How a Nanobody Meets a DUF3168 Protein: Questions and Answers

The starting design is a nanobody, a single antibody domain, set against a DUF3168 domain-containing protein from Archaea. Both the structures and the outcomes described here are computed, not measured, so every effect on binding is a prediction. Residues are numbered sequentially along each chain shown.

Target: MGFYEVYKGFFEAFKTKMEEIEALKQVVLGERFKLAKLPLAIINPTETMISQEHIGSKLRLTVSFDVILVIRETEPEDWFENILTVMASVVDKVLQDRTVNEKCKDIIPVRFMPGEVRFADKMYYGGLIEFRALIFYSP
Starting design: QVQLQESGGGLVQAGGSLRLSCAASGNIDSIGGMGWYRQAPGKEREFVAAIYRNGVEVYADSVKGRFTISRDNAKNTVYLQMNSLKPEDTAVYYCASASQDYWGQGTQVTVSS

In the modelled complex, the nanobody lies mainly across strands of the target. Its CDR2 runs beside the target's E116 to R118: the backbones of binder E57 and Y59 hydrogen-bond with those of R118 and E116, and E57 also forms a salt bridge with R118. Binder Y52, V56 and V58 cover a greasy patch that includes the target's I68, F119 and L128. CDR3 sits over the target's T46, E47 and M49, helped by I31 and G32 of CDR1. From the framework, Y37 reaches the target's R111, F47 rests on M113, and K64 pairs with E116. This design is the first running best, and each mutation below is made on the running best of its moment.

What happens when Y59→R in CDR2 and S99→V in CDR3 are made together? The design is strongly disfavored by the calculation, and the running best stays. Y59 had paired its backbone with the target's E116, while S99 hydrogen-bonded to E47 and lay against it. The model gives neither new residue a reliable position. Valine cannot make the serine's side-chain hydrogen bond, which may contribute, but the pair cannot be untangled.

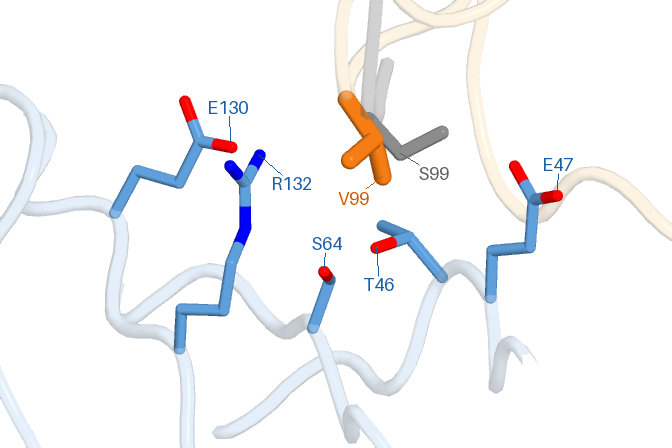
Close-up of S99→V, with the old side chain gray, the new one orange and the target's T46, E47, S64, E130 and R132 blue. The close-ups each come from a single predicted structure, whose polar contacts are dashed; the discussion ignores those that don't recur across predictions.

Can a shorter polar side chain replace the tyrosine in CDR2, as in Y52→Q? By the score this design is far inferior, so Y52 stays. The tyrosine lies over the target's N44, D66 and I68 and hydrogen-bonds to D66. Q52 has no dependable modelled position. Glutamine is polar but lacks an aromatic ring, and that loss is a likely reason.

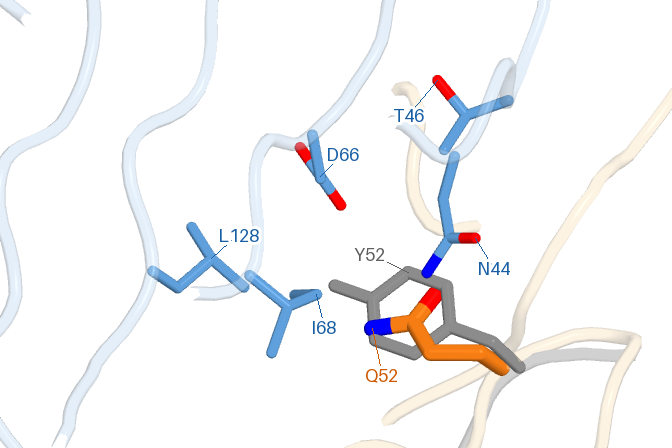
Close-up of Y52→Q, laid onto the earlier design's pose, with the target's N44, T46, D66, I68 and L128.

And if the replacement is smaller still, Y52→N? This design is predicted to bind much more weakly, and the running best is unchanged. The same tyrosine contacts with N44, D66 and I68 are at stake, and N52 is not placed reliably either. Asparagine is probably too small to cover what the ring covered.

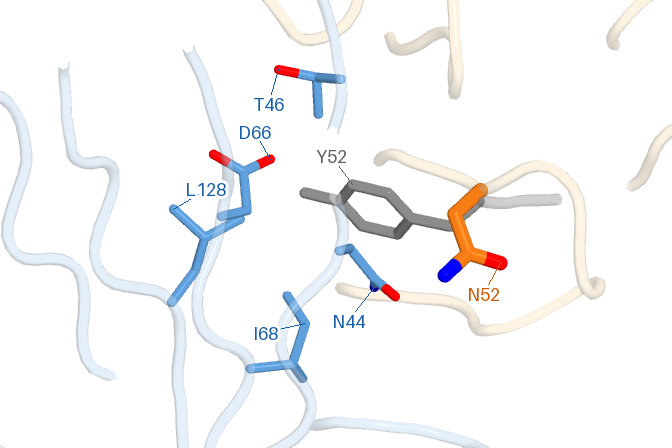
Close-up of Y52→N, laid onto the earlier design's pose, with the target's N44, T46, D66, I68 and L128.

Further along CDR2, what does N54→S do? It is predicted to weaken binding, and N54 is kept. The asparagine touches the target's E31 and hydrogen-bonds to N44. S54 still touches E31, but the bond to N44 is gone, perhaps because serine is shorter.

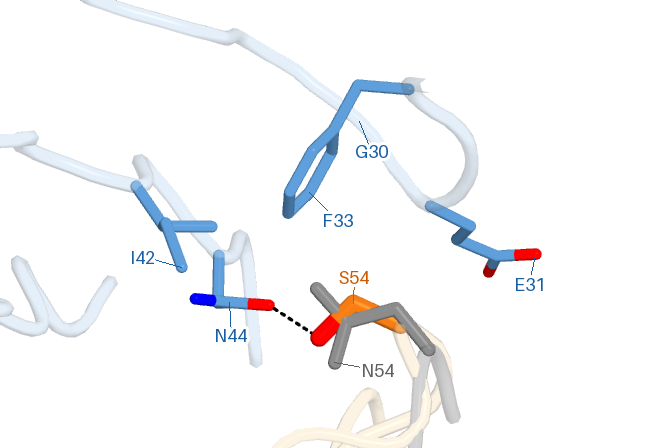
Close-up of N54→S with the target's G30, E31, F33, I42 and N44.

What if a charged CDR2 residue becomes neutral, E57→T? The design is predicted to destabilize the complex by a wide margin, and E57 remains. The glutamate pairs with the target's R118 through its backbone, its packing and a salt bridge. T57 has no trustworthy position in the model. Threonine carries no charge, so it cannot form that salt bridge, which probably matters here.

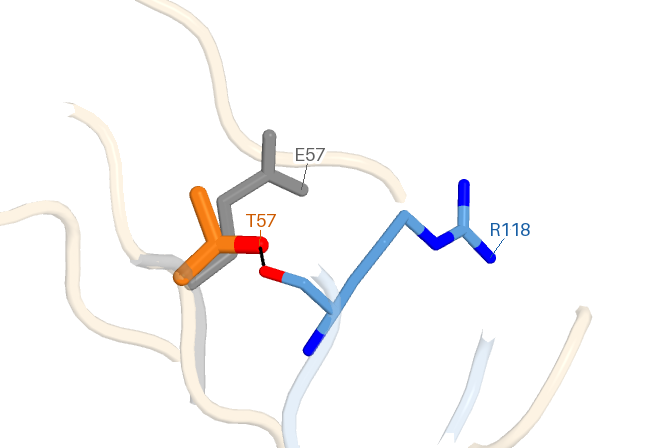
Close-up of E57→T with the target's R118.

How does the running best respond to Y59→K alone? The calculation disfavors this design, and Y59 stays. Its backbone pairs with that of the target's E116, and K59 has no clear modelled placement. Lysine's charge is opposite to that of E116, yet this brings no predicted gain; losing the aromatic ring may be the cost.

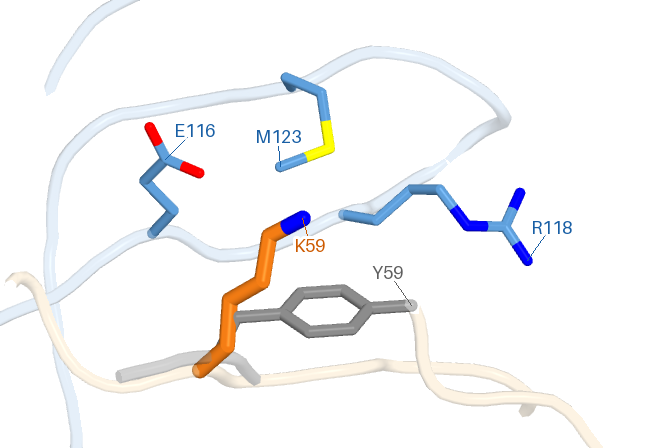
Close-up of Y59→K with the target's E116, R118 and M123.

Would a large aromatic side chain suit position 54, as in N54→F? This design is far inferior by the score, and the asparagine is retained. N54 had touched the target's E31 and hydrogen-bonded to N44, while F54 cannot be placed with confidence. Phenylalanine has no polar group to replace the bond to N44, a plausible reason for the result.

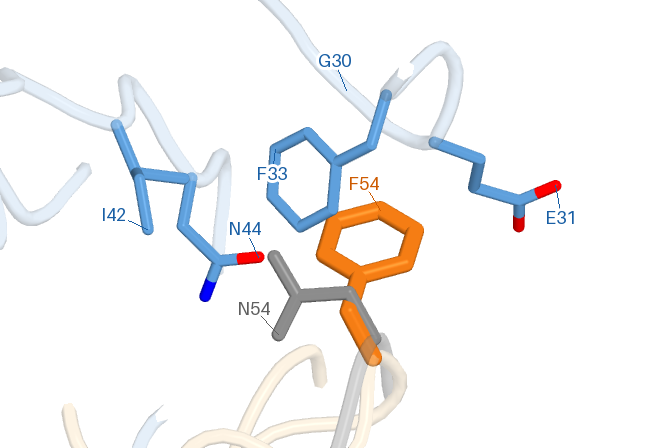
Close-up of N54→F with the target's G30, E31, F33, I42 and N44.

Does an aromatic ring with a hydroxyl do otherwise, in N54→Y? The design is predicted to bind more weakly, so N54 stays. Y54 has a modelled position, with its side chain hydrogen-bonded to the backbone of the target's G30 and resting on that residue. In exchange, the contacts with E31 and N44 disappear, as do the backbone pairing of binder G32 with T46 and the packing of D101 on M49. The larger side chain may have shifted the binder.

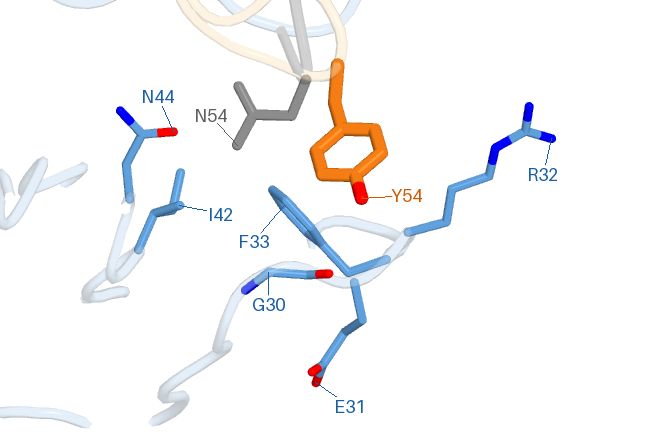
Close-up of N54→Y with the target's G30, E31, R32, F33, I42 and N44.

What does a negative charge bring next door, in G55→D? This design is predicted to strengthen binding, and it becomes the running best, with D55 carried forward. G55 makes only slight contact with the target's R118 and F119. D55 forms a salt bridge with R32, and this attraction between opposite charges is the likely source of the gain.

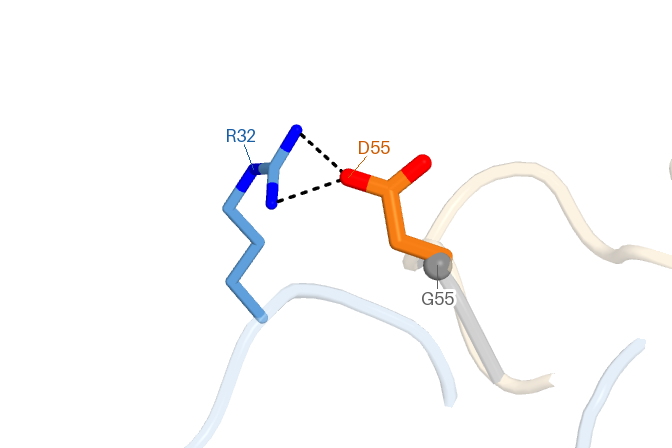
Close-up of G55→D with the target's R32.

With D55 in place, what do Y52→H and Y59→N do together? They are predicted to destabilize the complex badly, and neither is kept. Y52 had covered N44, D66 and I68 and hydrogen-bonded to D66; Y59 had paired its backbone with E116 and rested on M123. Neither replacement is reliably placed. Both are smaller than tyrosine, which may hurt, but the two effects cannot be separated.

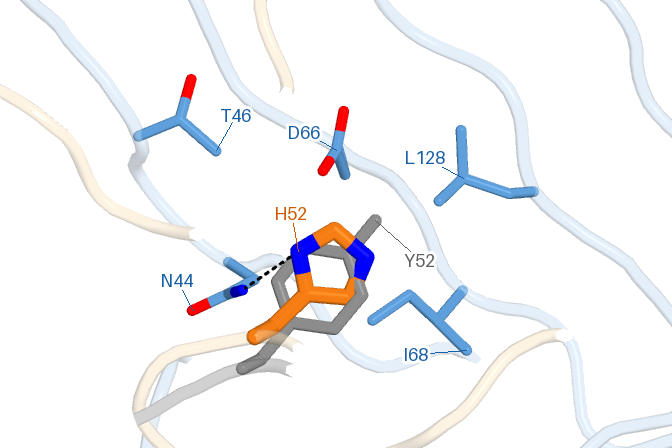
Close-up of Y52→H with the target's N44, T46, D66, I68 and L128.

In CDR3, can a small side chain grow, A98→I? The calculation strongly disfavors this design, and A98 remains. Alanine rests on the target's T46, and so does isoleucine. Binder V56 even gains contact with I42, but Q100 loses its hydrogen bond to E130. The extra bulk may disturb the loop.

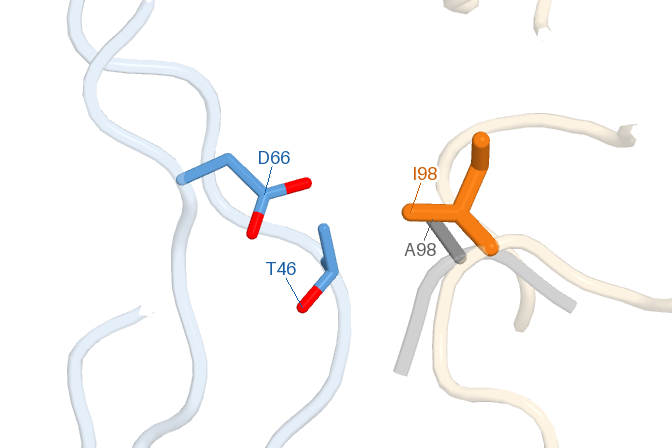
Close-up of A98→I with the target's T46 and D66.

What of one added methyl group, S99→T? By the score, this design is far inferior to the running best, which keeps S99. T99 retains the hydrogen bond to the target's E47 and the packing on it, and adds contact with T46. These contacts do not explain so large a predicted loss.

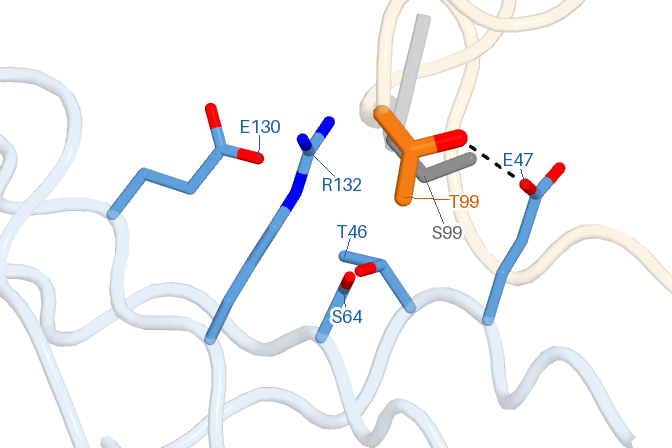
Close-up of S99→T with the target's T46, E47, S64, E130 and R132.

Back in CDR2, how does V58→K fare? It is predicted to weaken binding greatly, and the valine stays. V58 lies against the target's I68 and L128, both greasy, while K58 has no dependable position. A charged side chain is probably a poor match for that surface.

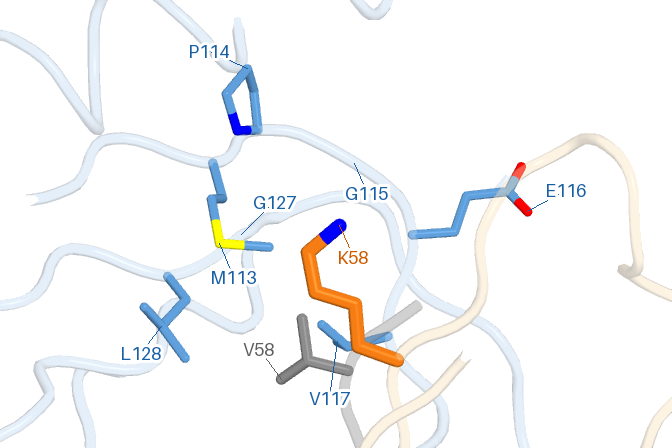
Close-up of V58→K with the target's M113, P114, G115, E116, V117, G127 and L128.

Is a polar but uncharged side chain any different there, in V58→N? This design too is predicted to bind much more weakly, and V58 is kept. The contacts at risk are again those with I68 and L128, and N58 is not confidently placed. Polarity alone, without charge, may be enough to spoil the fit.

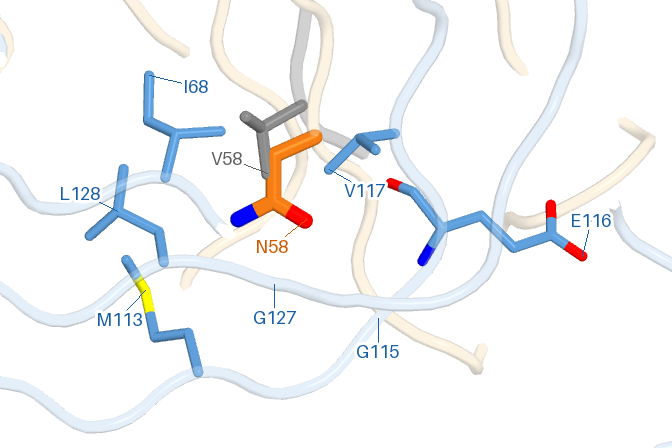
Close-up of V58→N with the target's I68, M113, G115, E116, V117, G127 and L128.

What if Y59→F in CDR2 is joined by D101→Y in CDR3? The design is favored by the calculation and becomes the running best, carrying both mutations forward. F59 keeps the backbone pairing with the target's E116 and the contact with M123. Y101 keeps the packing on M49 that D101 had, without placing a negative charge near E47, which may help. Elsewhere, V56 gains contact with I42 and S97 a hydrogen bond to E47, though R71 now sits near the like-charged R32. Neither mutation is tested alone, so the credit stays shared.

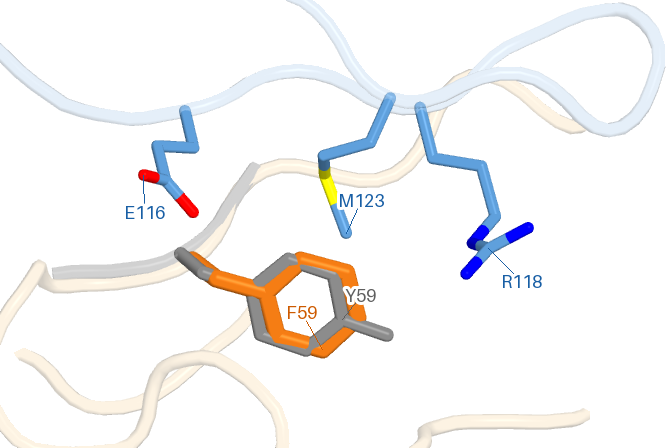
Close-up of Y59→F with the target's E116, R118 and M123.

Can CDR3 do without a side chain at position 99, in S99→G? This design is superior by the score and becomes the running best, with G99 carried forward. The serine had bonded to the target's E47 through both backbone and side chain. The backbone of G99 hydrogen-bonds to E47 and R132, and those of A98 and Y101 now also bond to E47. V56 gains contact with F33, while K64 loses a hydrogen bond to Y125. Without a side chain in the way, the loop may sit closer.

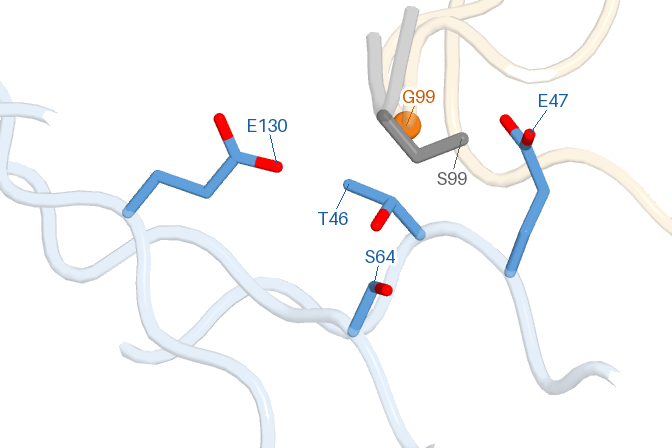
Close-up of S99→G with the target's T46, E47, S64 and E130.

On this newer background, what does N54→H do? It is predicted to destabilize the complex strongly, and N54 stays. The histidine's side chain hydrogen-bonds to the backbone of the target's G30 and E31 and rests on R32, but N54's bond to N44 is lost. G32 and R53 gain bonds to N44, yet G32 gives up its backbone pairing with T46. Y52 loses its packing on N44 and its bond to D66, gaining only contact with L128. The bulkier ring may push neighboring residues out of place.

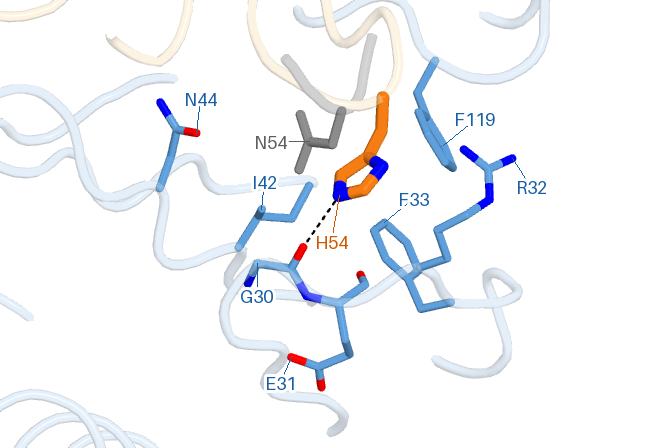
Close-up of N54→H with the target's G30, E31, R32, F33, I42, N44 and F119.

And if position 99 takes a negative charge, G99→D? The design is heavily disfavored by the calculation, and the glycine remains. G99's backbone bonds to E47 and R132 give way to an aspartate lying against E47, which has the same charge. I31 loses its packing on E47, S97 its hydrogen bond there, and K64 its salt bridge with E116. Repulsion between the two acids is a likely cause.

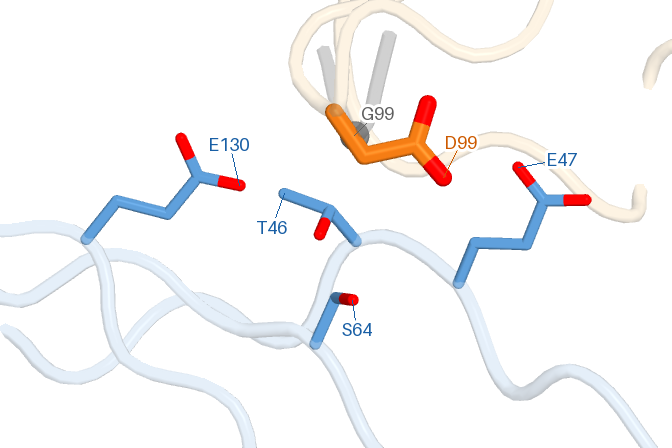
Close-up of G99→D with the target's T46, E47, S64 and E130.

The overall best is therefore the design carrying G55→D, Y59→F/D101→Y and S99→G, which is predicted to bind far more tightly than the starting design.

Final design: QVQLQESGGGLVQAGGSLRLSCAASGNIDSIGGMGWYRQAPGKEREFVAAIYRNDVEVFADSVKGRFTISRDNAKNTVYLQMNSLKPEDTAVYYCASAGQYYWGQGTQVTVSS

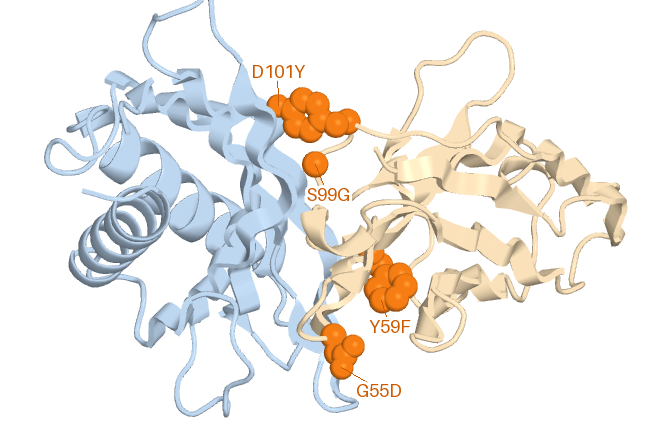
The whole final complex, with the target pale blue, the binder pale orange and the side chains that differ from the start shown as orange spheres.

What, then, does this target want from a binder? The predictions favor a CDR2 that matches it closely. Position 52 needs tyrosine, for its packing on the target's N44, D66 and I68 and its bond to D66; the smaller polar residues tried there fare much worse. Position 54 favors asparagine, which bonds to N44, over serine, histidine and the larger aromatics. Position 57 favors a negative charge facing R118, and position 58 a greasy side chain against I68 and L128. Position 59 seems to favor an aromatic residue, although phenylalanine was tried only alongside D101→Y. Aspartate at 55 helped when introduced, but its salt bridge with R32 is not among the final design's confident contacts, so that explanation is tentative.

In CDR3, the predictions favor little bulk: alanine at 98 over isoleucine, and glycine at 99 over serine, with threonine and aspartate far worse. Tyrosine at 101 touches E47 and M49 and bonds to S64 in the final model, but its own share of the gain is unknown. Around E47, added negative charge is best avoided. I31, G32, Y37, F47 and K64 also make contacts, but no mutation tests them, so their importance remains open.